# A minibinder against an IrrE N-terminal-like domain-containing protein

An aspartate on a loop, just past a strand phenylalanine, marked the binding site on this IrrE N-terminal-like domain-containing protein. Nothing was measured experimentally: all structures and binding effects were computed.

Target sequence: MMTPETVCQEKGIDLVYFDGRGTNTPGMFNKKHNVIAIDTYLDGVYKHKVIYHELGHREHTASYYKLNKEKAELQADRCMIHHLLKEELYYWDNMEDFNYIQFMEKYELTSIADEVMIKKELEFLIS

Starting binder, 64 residues: MISYAKVKSLKSVVSKMPEKDDNKEWKDLLKEIENIDKNDPEAVKKLFEKVIKLFNSDDFLYIH

The predicted pose of the binder on its target:
Amino acid sequence: MMTPETVCQEKGIDLVYFDGRGTNTPGMFNKKHNVIAIDTYLDGVYKHKVIYHELGHREHTASYYKLNKEKAELQADRCMIHHLLKEELYYWDNMEDFNYIQFMEKYELTSIADEVMIKKELEFLIS
Amino acid sequence: MISYAKVKSLKSVVSKMPEKDDNKEWKDLLKEIENIDKNDPEAVKKLFEKVIKLFNSDDFLYIH
């Protein structure tokens, strides 16, 4: 079963939880130690989004991020969308019945950029 | 209760760092966590901010 926890384990990332209530800090990634720290009080949908987004920074260096912040954030979002789609498609007997609009609503991924990434990623995964 | 939970969760995060790095700053933070007055919510808040700051220091990170 694919979960954020098993994906992190497979990639050698330590996933730890903290009490982030009142901090405005849902998640953090420390590349030097390969640790993702996540607020334990996030709801399940948002927790999955945050973990997969932080995982998407796994290959970003600090210098790359400082010079390419907007691009790095889009790359992290694409990583997030990839793993969320894999989770959702795992439970479908027929991928042709998959409704990406319902996916966008469930995960609150409603921007034009999100929709473009979702459509491209879904096409790749179904092929 | 909230202060106790936050201190316990900070200890969990910080305990992972010294195992991978001989960084004095992480060791010093662990000592602060062990010695903090859990009945002082402002001290707990400031300690939490120190941990987040060090976690996100020069070698990373991206908060979203």

Residues below are the binder's unless labelled as the target's. Each variant was made from and compared with the best design so far, and replacements carried forward only where stated.

## The helices and the C-terminal tail

Ala5Ser with Ile52Val was predicted to be beneficial. On helix 1, Ala5 had only grazed target Asp19 and Arg21, whereas serine hydrogen-bonded to the aspartate. On helix 3, the smaller valine kept target Met28 but lost target Thr25. The new bond plausibly helped, though neither replacement was tested alone. Both were kept.

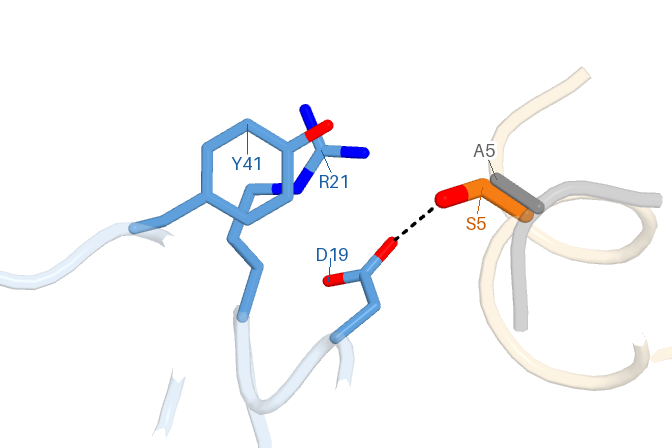
Ala5Ser is shown by target Asp19, Arg21 and Tyr41, with the old side chain gray, the new orange and target residues blue. In every panel, a dashed line is a polar contact in that particular model; the text counts only contacts that most of the models share.

Ser9Phe, Asp59Val and Phe60Tyr came out far looser in the prediction, with no reliable pose. Ser9 had nestled against target Phe18 and bonded to the backbone of target Asp19, while the two loop residues made only glancing contacts. Phenylalanine lacks that hydroxyl and may have been too bulky.

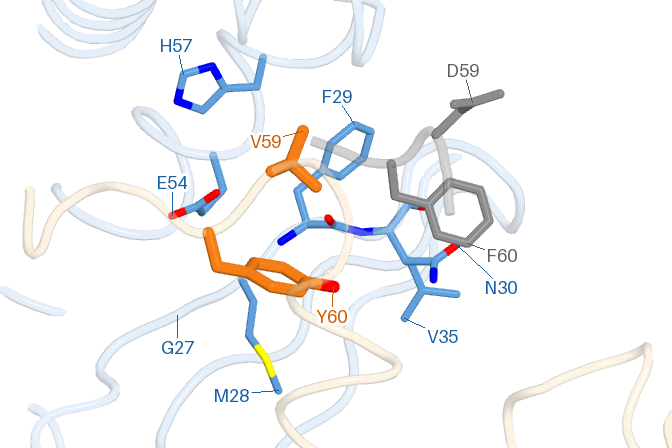
Phe60Tyr and Asp59Val are laid onto the earlier pose near target Met28, Phe29 and Asn30.

For Lys6Arg, Lys11Arg and Tyr62Phe, computed binding improved. Arg6 preserved lysine's salt bridge to target Asp19 and its bonds to the backbone of target Asp19 and Arg21, a job that suits guanidinium's several donors. Position 11 made no steady contact, and position 62 remained marginal. Ser5 gained packing on target Asp19 as Ser9 lost it, and Ile63 met target Glu54. No single cause stood out, and all three carried forward.

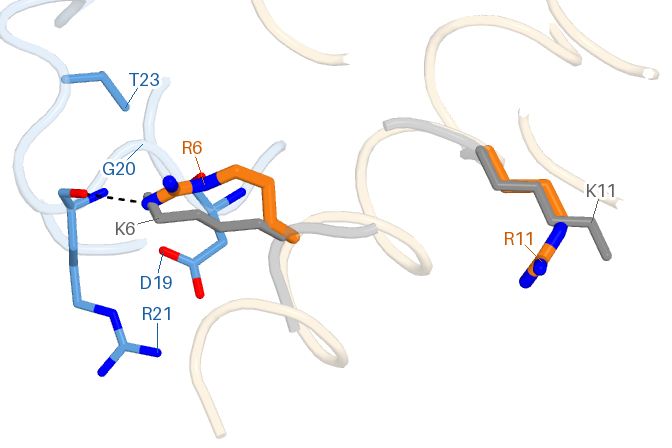
Lys6Arg and Lys11Arg appear with target Asp19, Arg21 and Thr23.

Val13Ala, Phe55His and Phe62Asp sharply lowered predicted affinity, leaving no trustworthy pose. Val13 had rested on target Val16, Phe55 had spanned target Met28, Phe29, Asn30, Val35 and Ala37, and Phe62 had been peripheral. Shrinking one hydrophobic contact and making another polar probably undermined the packing.

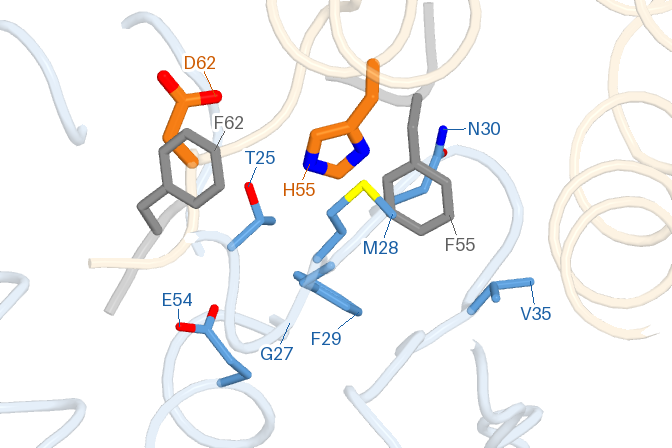
Phe55His and Phe62Asp are shown with target Met28, Phe29, Val35 and Glu54.

Ser5Ile, Val52Met and Leu61Glu were modelled as strongly detrimental. Isoleucine gave up the hydrogen bond to target Asp19, while Met52 still lay against target Met28. Position 61 left target His57, His60 and Tyr65 for target Lys31. Either the missing hydroxyl or the relocated tail could have contributed.

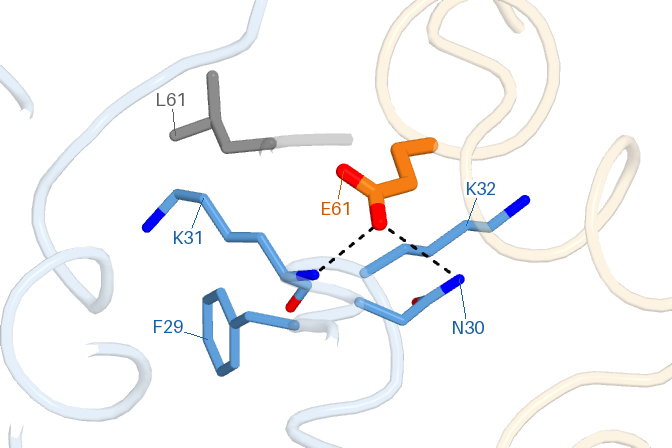
Leu61Glu appears near target Lys31 and Lys32, with the old binder laid onto the new pose.

Arg6Trp with Asp59Ala was expected to bind far more loosely. Tryptophan lay against target Asp19 and Thr23 but could not replace the salt bridge. Alanine lost the bond to the backbone of target Ala62, and the pose shifted. Ring packing seemingly did not repay the lost polar contacts.

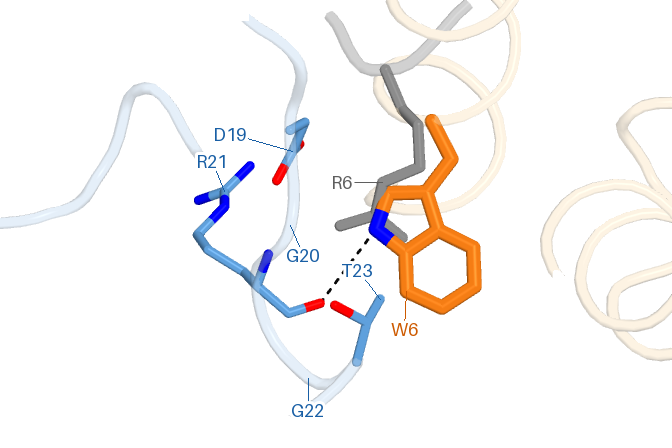
Arg6Trp is shown beside target Asp19, Arg21 and Thr23.

With Met17Val, Phe48Gln and Ile63Leu, predicted binding worsened greatly, and the binder could not be placed reliably. Met17 had reached target Asn30, His33 and Val35; Phe48 had covered target Phe18, Thr23 and Thr25; Ile63 had touched target Glu54. A shorter residue at 17 and a polar one at 48 likely weakened two patches at once.

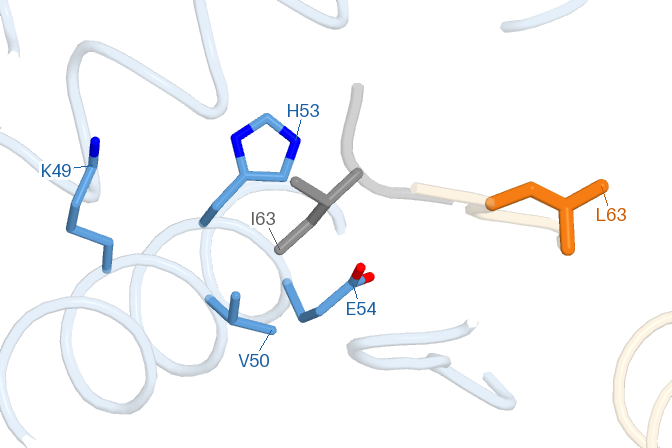
Ile63Leu is laid onto the earlier pose near target His53 and Glu54.

Asn56Val and Asp59Ser left computed affinity about unchanged. Valine turned a slight touch on target Met28 into packing, while position 59 traded target Ala62 for target Lys31. Leu61 and Ile63 shed contacts, so gains and losses may have cancelled.

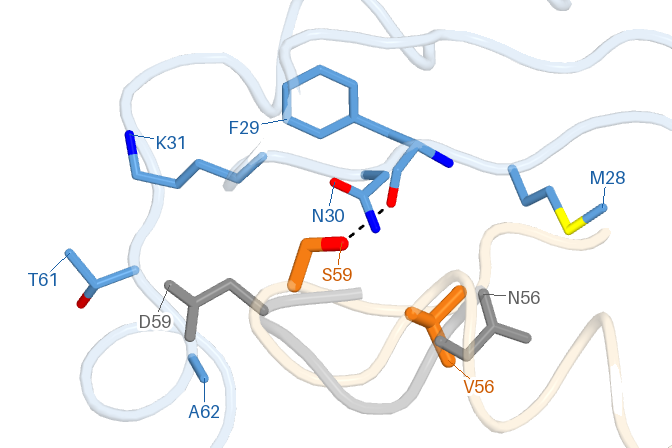
Asp59Ser and Asn56Val appear with target Met28, Lys31 and Ala62.

The predicted verdict on Arg6Lys with Leu61Gly was detrimental. Lysine kept the salt bridge and backbone bonds, but glycine abandoned leucine's packing on target His57, His60 and Tyr65. Ser5, Met17 and Ile63 also lost contacts. This variant alone could not apportion the blame.

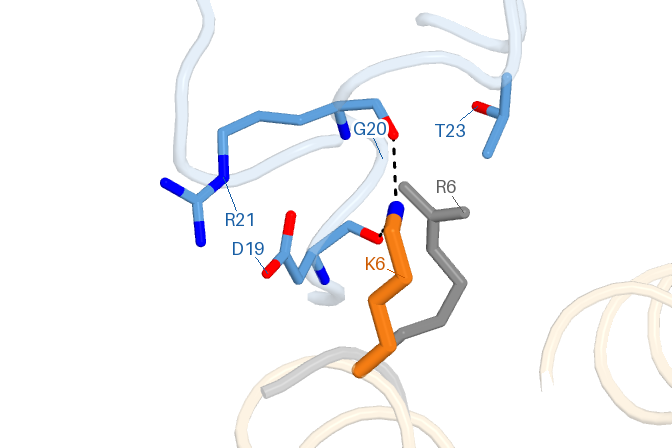
Arg6Lys is shown beside target Asp19 and Arg21.

Phe60Ile with Phe62Asn was computed to be about level with the best design so far. Position 60 went from brushing target Phe29 to brushing target Lys31, and position 62 still skimmed target Tyr65 and Glu73. Apparently neither ring had contributed much.

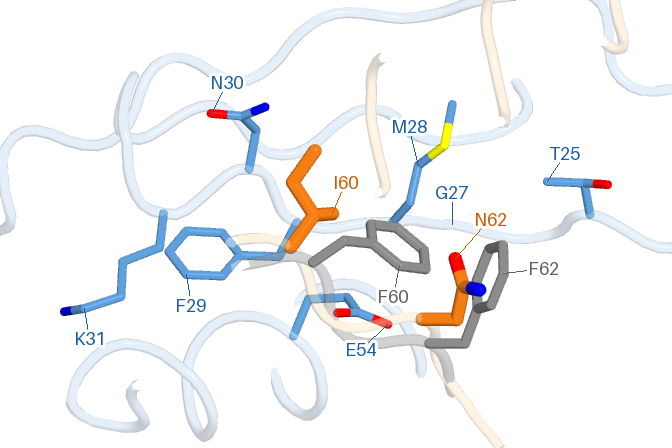
Phe60Ile and Phe62Asn appear with target Phe29, Lys31 and Glu54.

For Pro18Lys with Leu61Gly, modelled binding improved, and both were kept. Glycine again gave up leucine's packing, and position 18 had no steady contact before or after. Lys16 gained target Val35, while Asp21 lost its salt bridge to target Lys32. The contacts explained little, though removing proline may have relaxed helix 1. Leucine's packing thus looked dispensable here, casting some suspicion on the earlier Arg6Lys.

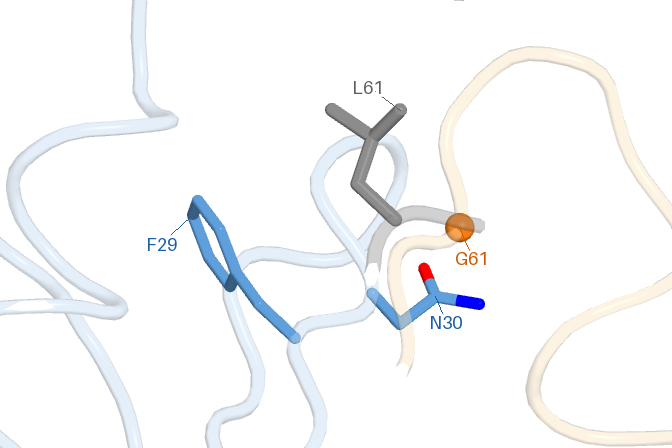
Leu61Gly appears near target Phe29 and Asn30, with the old binder laid onto the new pose.

## The rim and the outward faces

Met1Ser and Asp21Ser kept predicted affinity roughly where it was. Position 1 stayed free of steady contacts, and serine leaned on target His33 as aspartate had, suggesting that this contact needed no charge.

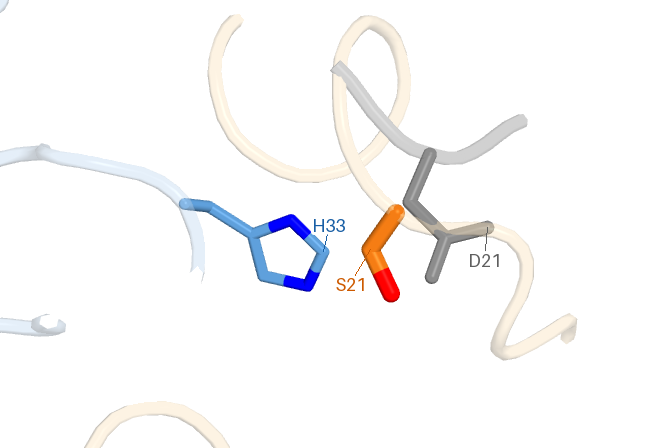
Asp21Ser is shown beside target His33.

Asp21Ser with Ile63Ala was predicted to be inconsequential. Serine again preserved the contact with target His33. Ile63 had by now only grazed target Gly27, so trimming it removed little.

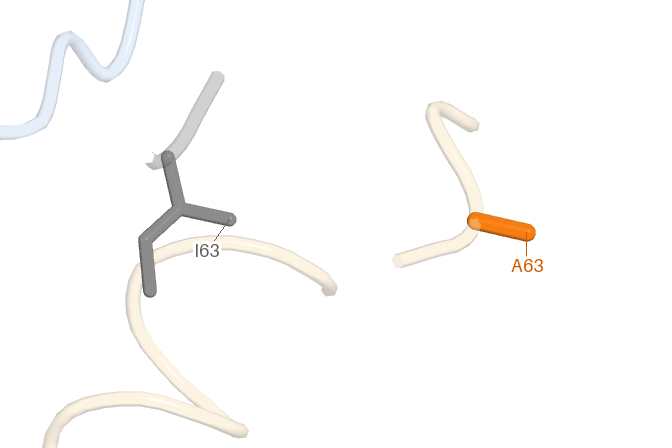
Ile63Ala is shown with the old binder laid onto the new pose and no target residue nearby.

Lys8Arg with Lys24Pro was practically indistinguishable from the best design so far in modelled binding. Neither position, on helices 1 and 2 respectively, engaged the target steadily before or after.

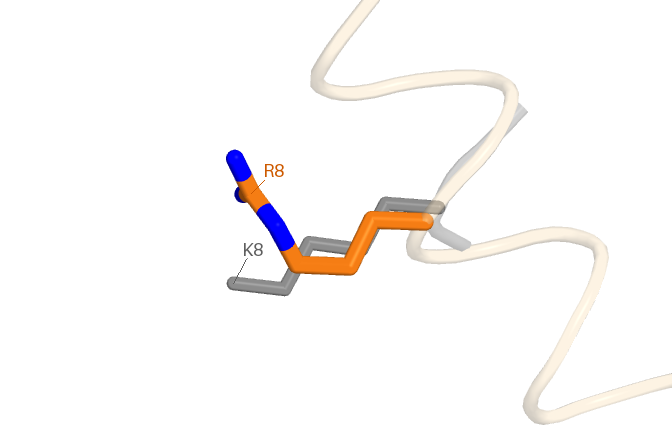
Lys8Arg is shown with no target residue close enough to draw.

## The inward faces of helices 3 and 1

With Phe48Asn and Asp58Gln, computed binding worsened severely. Asparagine exchanged the ring's packing on target Phe18, Thr23 and Thr25 for a bond to the backbone of target Asp19, and Ser5 lost its hold on that aspartate. Gln58 let go of target Lys32. One hydrogen bond was probably poor compensation for a broad nonpolar contact.

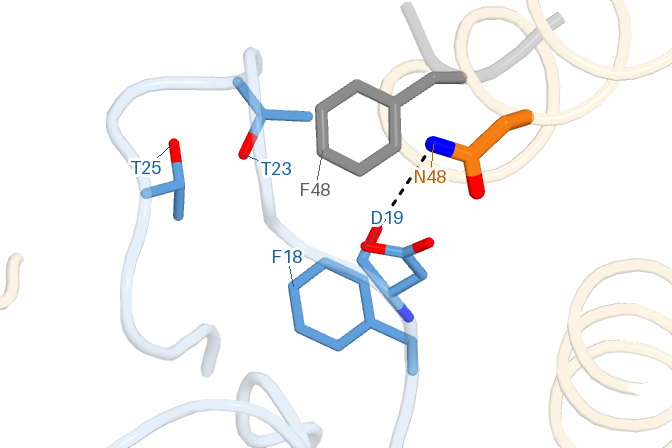
Phe48Asn appears with target Phe18, Asp19, Thr23 and Thr25.

Asn39Ser, Leu47Ile and Phe55Met left expected affinity about the same. Positions 39 and 47 remained without steady contacts. Met55 lost target Phe29, Val35 and Ala37 but retained target Met28 and Asn30, including the backbone bond to the latter. Val13 picked up target Ala37, perhaps helping a flexible hydrophobic chain stand in for the ring.

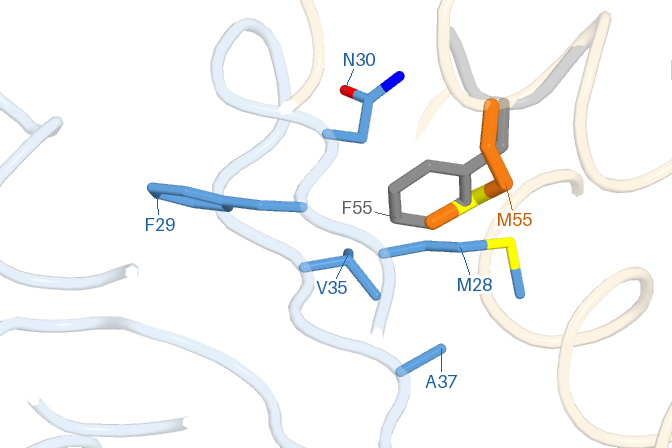
Phe55Met is shown among target Met28, Phe29, Asn30, Val35 and Ala37.

Arg6Tyr with Ser9Val was computed to be highly detrimental, and no dependable pose emerged. Both original residues had bonded to target Asp19. Removing the positive charge and the small hydroxyl side chain together probably dismantled that grip.

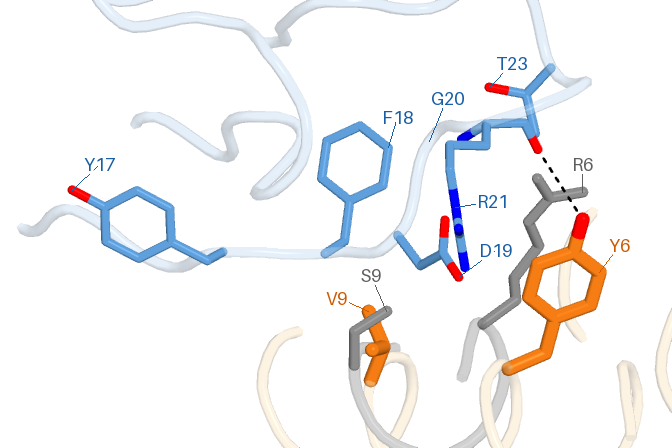
Arg6Tyr and Ser9Val appear with target Phe18, Asp19 and Arg21.

Phe48Ile with Val52Glu was predicted to bind far more loosely. Isoleucine held none of the ring's contacts, and glutamate put a charge against nonpolar target Met28. Arg6 also lost its salt bridge. Hydrophobicity alone may not have sufficed at 48, although the glutamate confounded that reading.

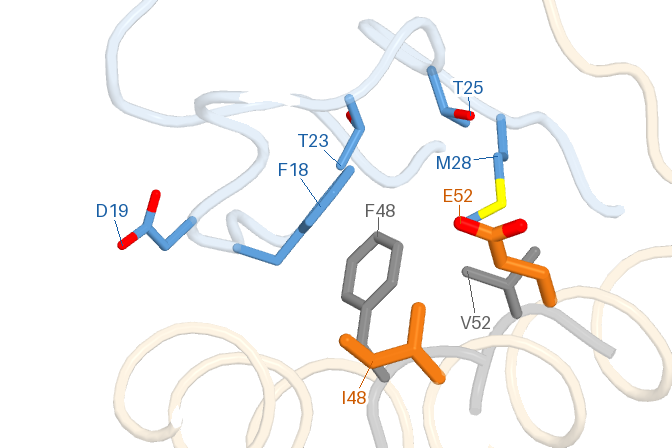
Phe48Ile and Val52Glu are shown with target Phe18, Thr23, Thr25 and Met28.

## The whole interface

The best design overall combined Ala5Ser, Lys6Arg, Lys11Arg, Pro18Lys, Ile52Val, Leu61Gly and Tyr62Phe. Its predicted binding was far better than the start's, with a confidently modelled interface.

Final sequence: MISYSRVKSLRSVVSKMKEKDDNKEWKDLLKEIENIDKNDPEAVKKLFEKVVKLFNSDDFGFIH

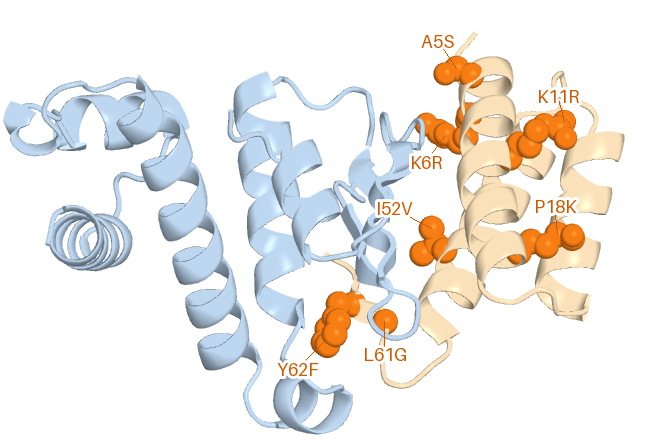
The final complex shows the target in pale blue and the binder in pale orange, with side chains changed from the start as orange spheres.

The predictions favored a polar grip around target Asp19: small hydroxyls at binder positions 5 and 9, and a positive residue, probably best arginine, at 6. Beside it they favored nonpolar packing, with Phe48 over target Phe18, Thr23 and Thr25, Val52 on target Met28, and phenylalanine or methionine at 55 against target Met28 and Asn30. Val13 and Met17 extended the packing to target Val16 and Val35, while Lys16 and Lys20, never varied, paired with target Asp14.

The predictions disfavored bulky or hydrophobic substitutes at 5, 6 and 9, losing the ring at 48, and polar residues at 52 or 55, though each came with other replacements. The tail and the positions away from the target were generally more forgiving.